The target is an ABM domain-containing protein, and the binder is an antibody Fv with a heavy and a light chain.

Target sequence: MILEVAVLDVIAGRTPQFEINFNMAKKLISSIEGFADLQLQRCLEQPNRYILLVNWDTLESHTTGFRQSAVYQEWKKLLHEFYNPFPVVQHYELINEA

Starting design: VH: EVQLVESGGGLVQPGGSLRLSCSASGFTFRRRAMHWVRQVPGKGLVWISFTSAQDFADAYADSVRGRFIISRDNAKNTLYLEMNNLRGEDTAVYYCARSATSSSDWGQGTLVTVSS VL: DIQLTQSPDSLAVSLGERATINCKSSQSLSNSNKKYLLLNWYQQRPGQPPRLLIHWNSKRASGVPDRFSGSGFGTDFTLTITSLQAEDVAIYYCQQYNFLKYTFGQGTKLEIK

The predicted pose of the binder on its target:
């Protein structure tokens, strides 16, 4: 299980439409082999900032399976217009939990 | 060990209905996409339907759209296929499958026969 | 809808020799600068459910011997089995899922000559 993490800075005034589009987009990413779950959380200190957390079966489920799919093109159409700047995406493995 | 066990197959008349079940164990069921695939004996594999991890999205082959309904009960680790308005061409072995990124897991299948 | 056509429909190959199975897609599974290579190969031995051999065109599934390899681009894909062994008698299927629908090829039956 690999965690994808992206901090999303949404253009001011666009957050309501971003959240609507995200509800459609989550259906797209959930159709990908190796998708497990996701969370979209909003930053309380910076209301235009979100964190996207996605669990994948493997790193390649995200980087090959999703990112090189036709589904990813539809994901971009729904979401990429809202970002300024575009997020840096990183992957994490679980080391500890309580 | 991953196990998928299909049940609910049988003989049904054309126009009838049947509900298949697939009991899953050995993995975190709610975190995996699930499929139904059928195979007419002596013929090739035909994909039928897909339901996403968590249950956000479903997809269907055109041949069954509007007649078949895929669903999952994540609390019971069970996948379902409700088959309505059955036709002779729906006669097949129906497999429950977990698609894998490193290996795949399939049940042994359940036979559905649609005959007068 | 995408159609996958395999060739040949059946194939007889001597033990230790090479078997080659082709899969042709009715539409490109690749775009101009990226590879939408979400193509899998499955093996189905007599009386058994299918088993994943190759995913993402060329990555062997866990526990699959290195005598199995996949390759291809665009519309043309190939499964190669080198040093054929008796346990390789099966029907082989290609499968794609690049367009939110899953499609299997019609299958290729492999036998020992």
């Amino acid at each position: 299980m690999i965690l994808e993490v992206a901090v999303l800075d949404v253009i001011a005034g666009r957050t309501p439409q971003f959240e609507i589009n995200f509800n459609m987009a989550k259906k797209l990413i959930s159709s990908i082999e190796g998708f497990a779950d996701l969370q979209l959380q909003r930053c309380l200190e910076q209301p235009n900032r979100y964190i996207l957390l996605v669990n994948w079966d493997t790193l390649e489920s995200h980087t090959t399976g999703f990112r090189q799919s036709a589904v990813y093109q539809e994901w971009k159409k729904l979401l990429h217009e809202f970002y300024n700047p575009f997020p840096v995406v990183q992957h994490y493995e679980l080391i500890n939990e309580a | 060990e991953v196990q998928l066990v299909e049940s609910g197959g049988g003989l049904v008349q054309p126009g009838g209905s049947l509900r298949l079940s697939c009991s899953a164990s050995g993995f975190t069921f709610r975190r995996r996409a699930m499929h139904w695939v059928r195979q007419v004996p002596g013929k090739g594999l035909v994909w039928i339907s897909f339901t996403s991890a968590q249950d956000f999205a479903d997809a269907y082959a055109d041949s069954v759209r509007g007649r078949f309904i895929i669903s999952r009960d994540n609390a019971k680790n069970t996948l379902y296929l409700e088959m309505n308005n059955l036709r002779g061409e729906d006669t097949a072995v129906y497999y429950c499958a977990r698609s894998a990124t490193s290996s795949s897991d399939w049940g042994q299948g359940t036979l559905v026969t649609v005959s007068s | 809808d995408i159609q996958l056509t395999q060739s040949p429909d059946s194939l007889a190959v001597s033990l230790g020799e090479r078997a080659t199975i082709n899969c042709k897609s009715s539409q490109s599974l690749s775009n101009s600068n990226k590879k939408y290579l979400l193509l899998n190969w499955y093996q189905q031995r007599p009386g058994q459910p299918p088993r994943l051999l190759i995913h993402w065109n060329s990555k062997r599934a866990s526990g699959v011997p290195d005598r199995f390899s996949g390759s291809g681009f665009g519309t043309d894909f190939t499964l190669t089995i080198t040093s054929l062994q008796a346990e390789d008698v099966a029907i082989y299927y290609c499968q794609q899922y690049n367009f939110l629908k899953y499609t299997f090829g019609q299958g290729t039956k492999l036998e020992i000559k």

The site spans a helix around target Ser30 and Ser31, a loop carrying Glu33 and Phe35, a strand with Ala36 and Asp37, neighbouring Met1, and a largely helical stretch from Glu60 to Glu74. Numbering is sequential along each chain and follows no antibody scheme. Every structure and outcome here comes from computation, with nothing measured in an assay.

## Candidate 1

Problem: Heavy-chain Ser52 rests against target Ser30. Suppose serine 52 to lysine were present. Would binding be poorer?

Solution: Yes, far poorer by prediction, so the starting design stays. No reliable complex emerges; lysine is probably too long for this close contact.

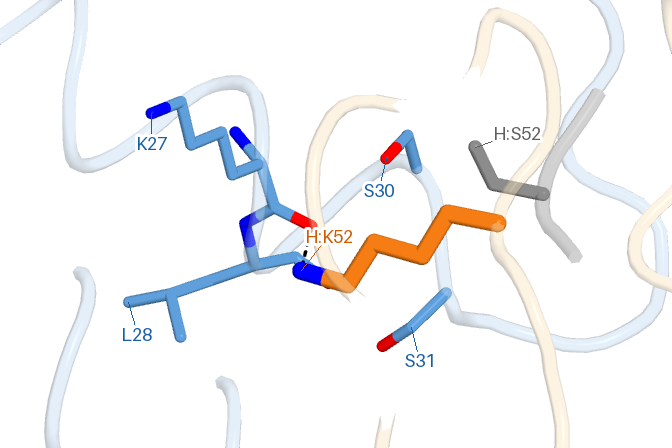
Heavy-chain serine 52 to lysine near target Ser30 and Ser31, with the old side chain gray, the new orange and target residues blue. These views use one predicted model apiece and draw its polar contacts as dashes; the discussion ignores those that don't recur across predictions.

## Candidate 2

Problem: Heavy-chain Ala53 contacts target Phe35 and Ala36; light-chain Tyr102 grazes target Ser31. How do alanine 53 to valine and tyrosine 102 to leucine affect complex formation?

Solution: It is predicted to be strongly disfavoured, with no dependable binding geometry. Branched valine may crowd the target, but either mutation could be responsible.

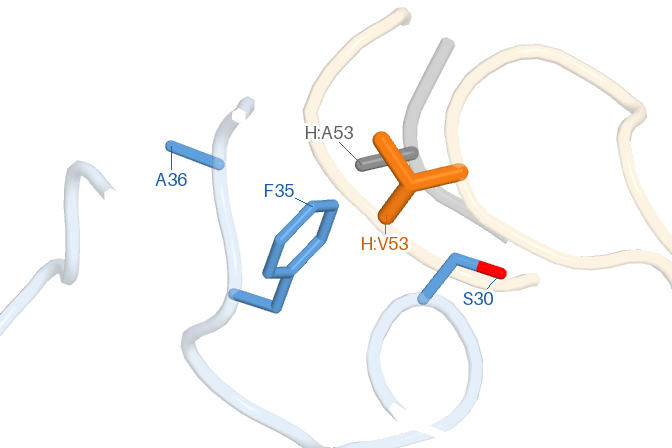
Heavy-chain alanine 53 to valine near target Phe35 and Ala36.

## Candidate 3

Problem: Light-chain Tyr36 lies along target Gln68, Ser69 and Ala70 and hydrogen-bonds to Gln73. Is tyrosine 36 to serine tolerated?

Solution: Yes, predicted affinity is about unchanged, and the starting design is kept. Serine makes no lasting contact, while heavy-chain Thr101 gains a hydrogen bond to target Ser61. The ring appears dispensable.

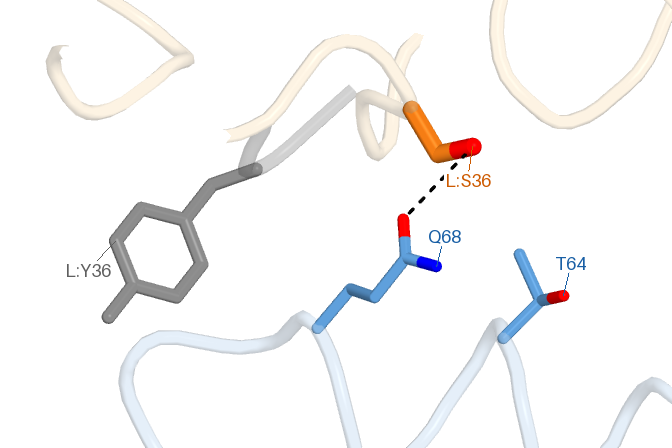
Light-chain tyrosine 36 to serine near target Thr64 and Gln68, with the old binder overlaid on the new pose.

## Candidate 4

Problem: Heavy-chain Arg31 contacts target Met1 and Ala36 and forms a salt bridge with Asp37. Does the arginine 31 to tyrosine variant lose affinity?

Solution: No, it gains predicted affinity and becomes the best design so far. Tyrosine gives up the salt bridge but still covers Met1 and Ala36. A ring probably suits these nonpolar neighbours better than a flexible, charged chain.

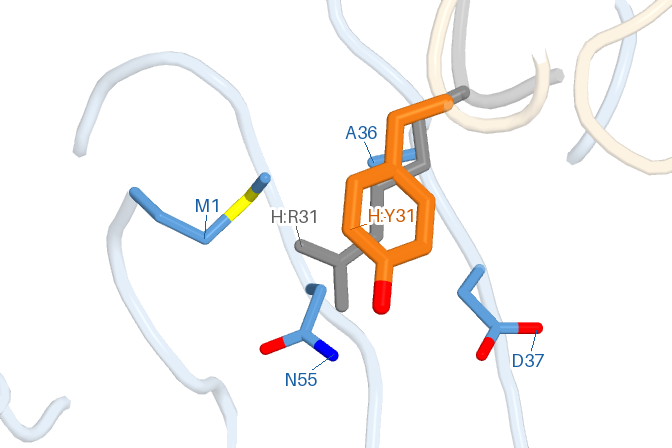
Heavy-chain arginine 31 to tyrosine near target Met1, Ala36 and Asp37.

## Candidate 5

Problem: Heavy-chain Tyr31 covers target Met1 and Ala36, and heavy-chain Thr101 hydrogen-bonds to target Asp57. Light-chain Tyr36 brushes target Gln68, and light-chain Leu38 meets target Ser69. Is binding gained by combining tyrosine 31 to arginine, threonine 101 to valine, tyrosine 36 to serine and leucine 38 to arginine?

Solution: No, predicted binding falls, and the candidate is dropped. Arg31 regains its salt bridge, Val101 contacts target Glu33 and Asp57 without the hydrogen bond, Ser36 has no steady partner, and Arg38 bonds to the target's Gly65 backbone. Undoing the previous gain plausibly contributes.

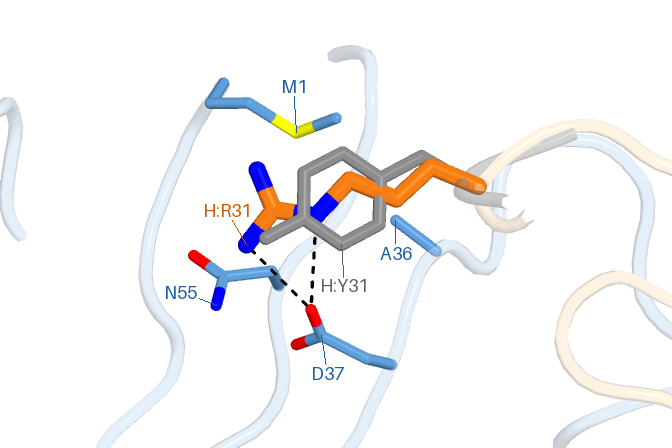
Heavy-chain tyrosine 31 to arginine near target Met1, Ala36 and Asp37.

## Candidate 6

Problem: Suppose heavy-chain Tyr31, against target Met1 and Ala36, undergoes tyrosine 31 to phenylalanine. Would binding be poorer?

Solution: No, it is predicted to be about as good, and tyrosine stays. Phenylalanine keeps both contacts, suggesting that the hydroxyl adds little.

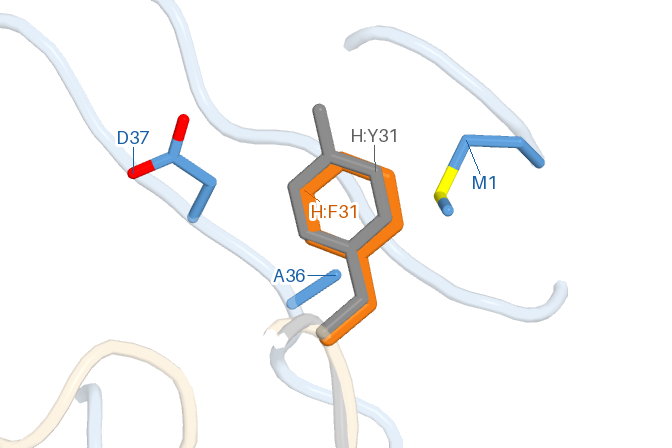
Heavy-chain tyrosine 31 to phenylalanine near target Met1 and Ala36.

## Candidate 7

Problem: Next to heavy-chain Tyr31 and its Met1 and Ala36 contacts, heavy-chain Arg32 forms a salt bridge with target Asp57. How do tyrosine 31 to tryptophan and arginine 32 to asparagine affect complex formation?

Solution: They are predicted to leave it essentially unaffected, and neither is kept. Tryptophan covers the same patch, while Asn32 loses contact. New hydrogen bonds from heavy-chain Thr101 and light-chain Asn31 to the target backbone may compensate.

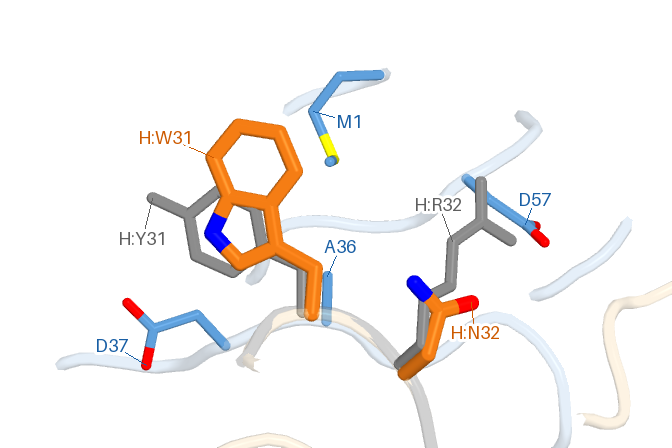
Heavy-chain tyrosine 31 to tryptophan and arginine 32 to asparagine near target Met1, Ala36 and Asp57.

## Candidate 8

Problem: Heavy-chain Phe56 sits against target Ser30 and Phe35. Is phenylalanine 56 to serine tolerated?

Solution: No, predicted affinity drops sharply, so phenylalanine stays. Serine only skims target Lys27 and Ser30, and heavy-chain Gln54 loses its hydrogen bond to the target's Ala36 backbone. Nonpolar bulk here probably steadies the whole loop.

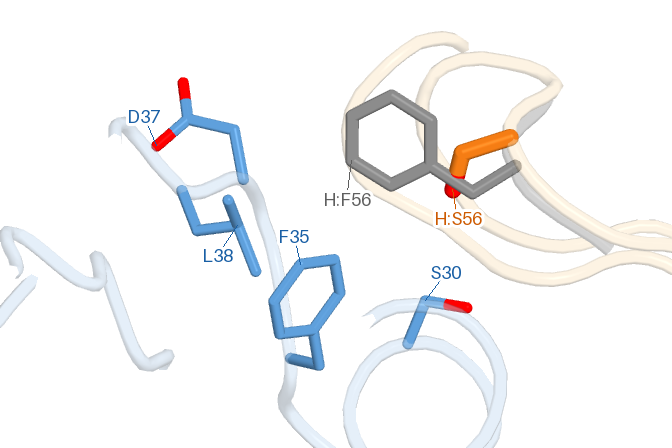
Heavy-chain phenylalanine 56 to serine near target Ser30 and Phe35.

## Candidate 9

Problem: Heavy-chain Thr101 hydrogen-bonds to target Asp57. Does the threonine 101 to asparagine variant lose affinity?

Solution: No, predicted affinity is roughly preserved, and threonine stays. Asparagine contacts target Glu33 and hydrogen-bonds to Ser61, apparently trading one polar partner for another.

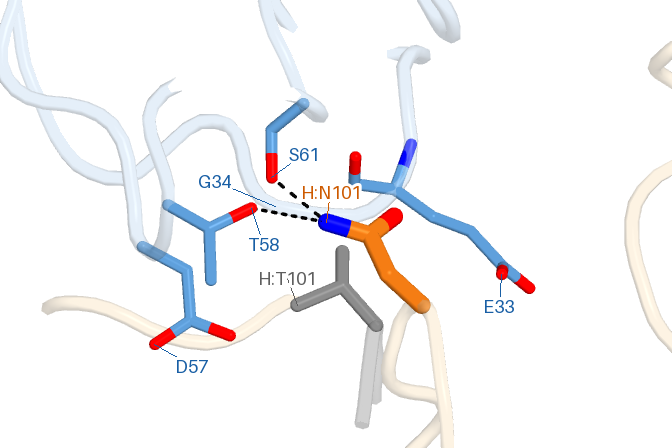
Heavy-chain threonine 101 to asparagine near target Glu33, Asp57 and Ser61.

## Candidate 10

Problem: Heavy-chain His35 and Ala100 graze target Glu33. Heavy-chain Ala53 and Phe56 both meet target Phe35, plus Ala36 and Ser30 respectively. Is binding gained with histidine 35 to serine, alanine 53 to tyrosine, phenylalanine 56 to serine and alanine 100 to isoleucine?

Solution: No, predicted binding falls steeply, and no convincing complex forms, so all are discarded. Ser56 is damaging alone and may suffice to explain this.

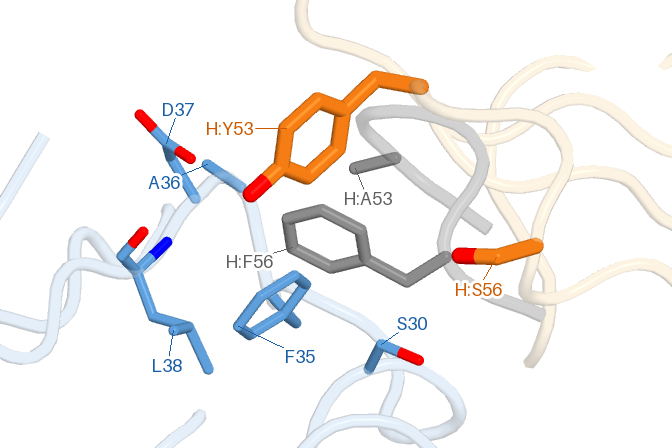
Heavy-chain alanine 53 to tyrosine and phenylalanine 56 to serine, overlaid on the earlier pose near target Ser30, Phe35 and Ala36.

## Candidate 11

Problem: Light-chain Tyr97 leans on target Ile32 and Glu33. Suppose tyrosine 97 to arginine were present. Would binding be poorer?

Solution: No, it is predicted to improve, making this the best design so far. Arginine hydrogen-bonds to both the backbone and side chain of target Ser31, though light-chain Leu100 loses touch with that residue. A long hydrogen-bond donor seems to suit this polar helix end.

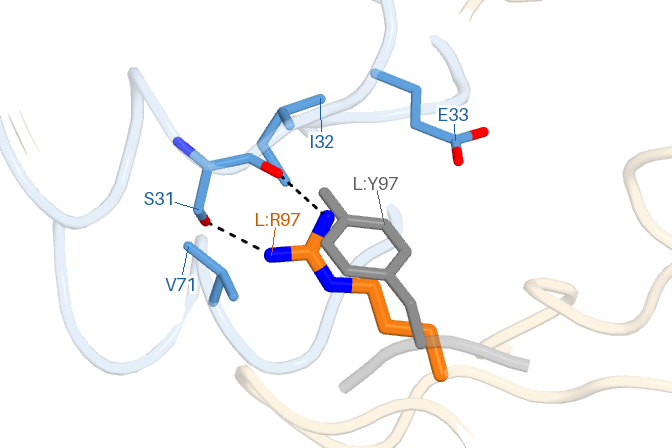
Light-chain tyrosine 97 to arginine near target Ser31, Ile32 and Glu33.

## Candidate 12

Problem: Heavy-chain His35 brushes target Glu33, and heavy-chain Ala53 meets target Phe35 and Ala36. Light-chain Trp56 covers target Glu60, Thr64 and Gly65, while light-chain Lys59 skims Glu60. How do histidine 35 to tyrosine, alanine 53 to glycine, tryptophan 56 to glutamine and lysine 59 to serine affect complex formation?

Solution: It is predicted to be strongly disfavoured, and none is kept. The binder finds no reliable placement. Losing tryptophan's broad face is one possible cause, but it is never tested alone.

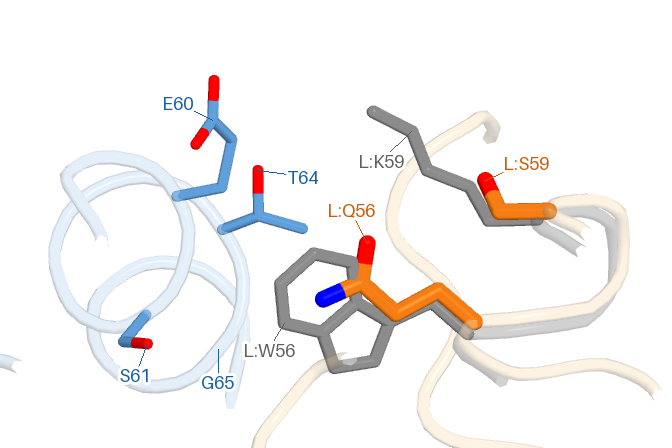
Light-chain tryptophan 56 to glutamine and lysine 59 to serine, overlaid on the earlier pose near target Glu60, Thr64 and Gly65.

## Candidate 13

Problem: Heavy-chain Ser52 touches target Ser30. Light-chain Leu38 meets target Ser69, light-chain Arg97 bonds to target Ser31, and light-chain Phe99 contacts target Leu28, Val71 and Glu74. Are serine 52 to arginine, leucine 38 to phenylalanine, arginine 97 to glycine and phenylalanine 99 to threonine tolerated together?

Solution: No, predicted affinity is far lower, and the candidate is dropped. The complex is too uncertain to interpret, though crowding at 52 and the removal of Arg97 are both suspects.

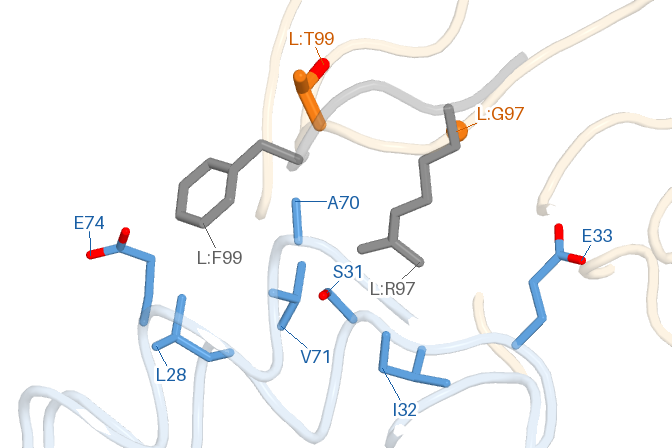
Light-chain arginine 97 to glycine and phenylalanine 99 to threonine, overlaid on the earlier pose near target Leu28, Ser31 and Val71.

## Candidate 14

Problem: Light-chain Arg97 hydrogen-bonds to target Ser31. Does the arginine 97 to leucine variant lose affinity?

Solution: Yes, predicted affinity falls, so arginine stays. Leucine merely brushes target Glu33 and cannot replace the hydrogen bonds, which likely explains the loss.

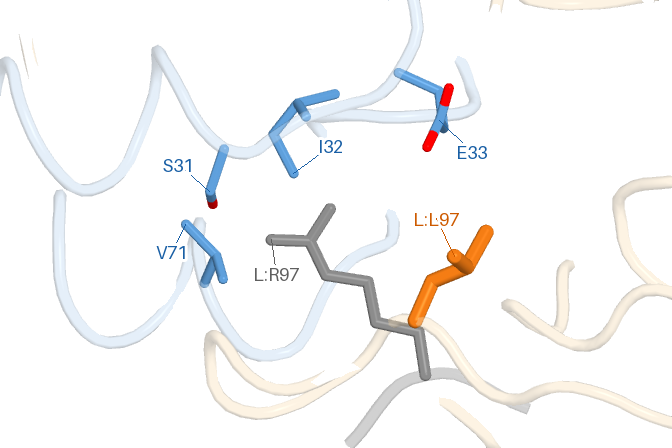
Light-chain arginine 97 to leucine near target Ser31 and Glu33.

## Candidate 15

Problem: Neither heavy-chain Ala33 nor light-chain Asn33 steadily touches the target. Is binding gained with alanine 33 to lysine and asparagine 33 to glutamate?

Solution: Yes, predicted binding rises, and this becomes the best design so far. Lysine hydrogen-bonds to the target's Ser31 backbone and forms a salt bridge with target Glu33. Light-chain Arg97 exchanges its Ser31 bonds for a salt bridge with the same residue, while the new glutamate makes no lasting contact. Charge pairing is a plausible reason, although neither mutation is isolated.

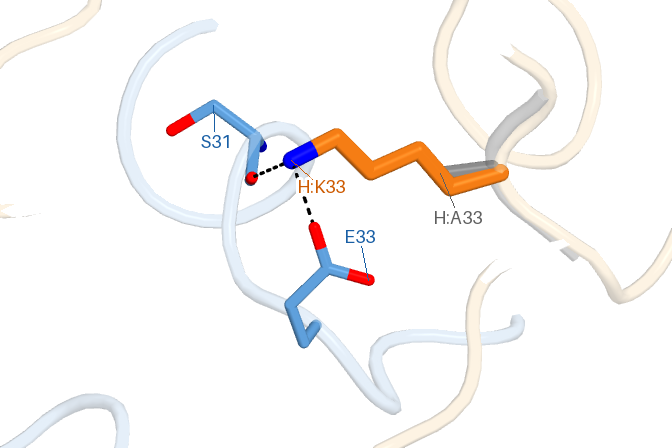
Heavy-chain alanine 33 to lysine near target Ser31 and Glu33.

## Candidate 16

Problem: Heavy-chain Phe56 contacts target Ser30 and Phe35, and heavy-chain Ala100 grazes target Glu33 and Asp57. Light-chain Lys34 and Tyr36 touch target Gln68. Suppose phenylalanine 56 to leucine, alanine 100 to leucine, lysine 34 to valine and tyrosine 36 to valine were present. Would binding be poorer?

Solution: No, it is predicted to improve, and all four join the best design so far. Leu56 keeps both contacts, while Leu100 only brushes Glu33. Val34 meets target Ser69 and Ala70; Val36 meets Thr64, Gln68 and Ser69 and bonds backbone to backbone with Gln68. Heavy-chain Ser52 gains a hydrogen bond to target Ser30, while heavy-chain Thr101 loses its bonds to Asp57 and Ser61. The compact valines may let their loop settle closer, but the credit cannot be divided.

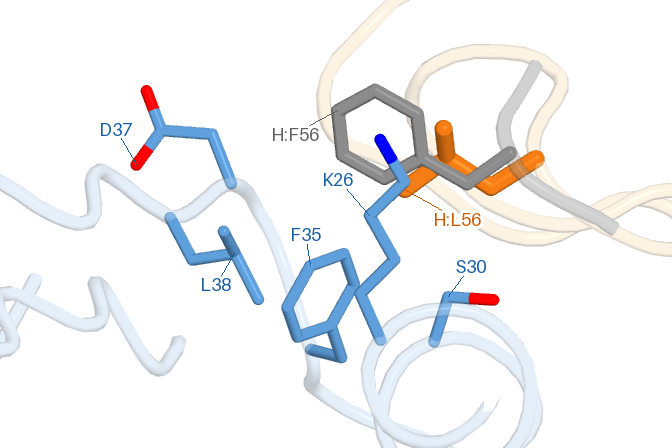
Heavy-chain phenylalanine 56 to leucine near target Ser30 and Phe35.

## Candidate 17

Problem: Heavy-chain Tyr31 contacts target Met1, Ala36 and Asp37, and heavy-chain Ser52 hydrogen-bonds to target Ser30. How do tyrosine 31 to phenylalanine and serine 52 to asparagine affect complex formation?

Solution: It is predicted to be strongly disfavoured, with no trustworthy binding geometry, and neither is kept. Since Phe31 is neutral in an earlier background, suspicion falls on Asn52, which may be too large.

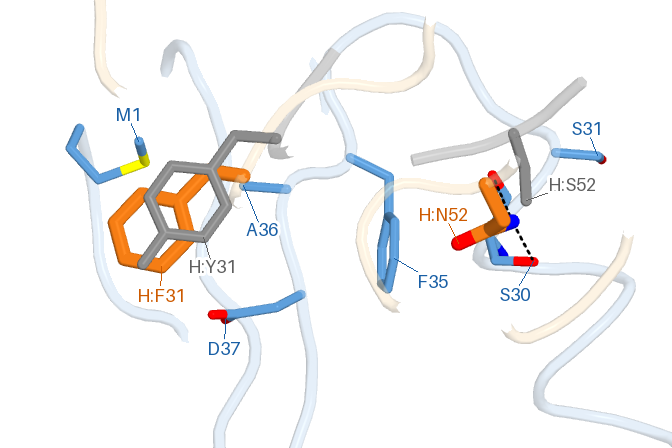
Heavy-chain tyrosine 31 to phenylalanine and serine 52 to asparagine near target Met1, Ser30 and Ala36.

## What this target wants

The best design overall is candidate 16, which also carries the mutations of candidates 4, 11 and 15. It is predicted to bind far better than the start, through a confidently modelled interface.

Final design: VH: EVQLVESGGGLVQPGGSLRLSCSASGFTFRYRKMHWVRQVPGKGLVWISFTSAQDLADAYADSVRGRFIISRDNAKNTLYLEMNNLRGEDTAVYYCARSLTSSSDWGQGTLVTVSS VL: DIQLTQSPDSLAVSLGERATINCKSSQSLSNSEVKVLLLNWYQQRPGQPPRLLIHWNSKRASGVPDRFSGSGFGTDFTLTITSLQAEDVAIYYCQQRNFLKYTFGQGTKLEIK

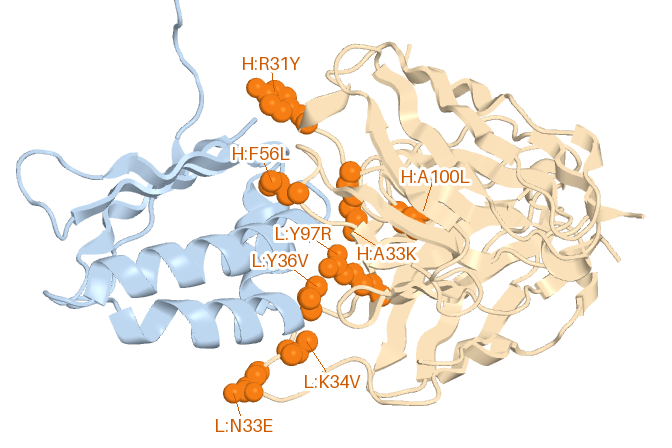
The final complex, with the target pale blue, the binder pale orange and side chains that differ from the start as orange spheres.

On the heavy chain, the predictions favour an aromatic ring at 31 over target Met1 and Ala36, a small serine at 52 beside target Ser30, and a sizeable nonpolar residue at 56 against target Phe35. Around target Ser31 and Glu33 they favour positively charged hydrogen-bond donors: light-chain Arg97, which bonds to Ser31 again in the final model, and probably heavy-chain Lys33.

Along the target's Glu60 to Glu74 stretch, the favoured design keeps light-chain Trp56 and Phe99 and uses valines at light-chain 34 and 36, though none of these four is tested alone.

The predictions argue against enlarging heavy-chain Ser52, putting serine at heavy-chain 56, restoring heavy-chain Arg31 or placing leucine at light-chain 97. Heavy-chain Ala53 also seems best left alone: every candidate that changes it fares far worse, although always alongside other mutations.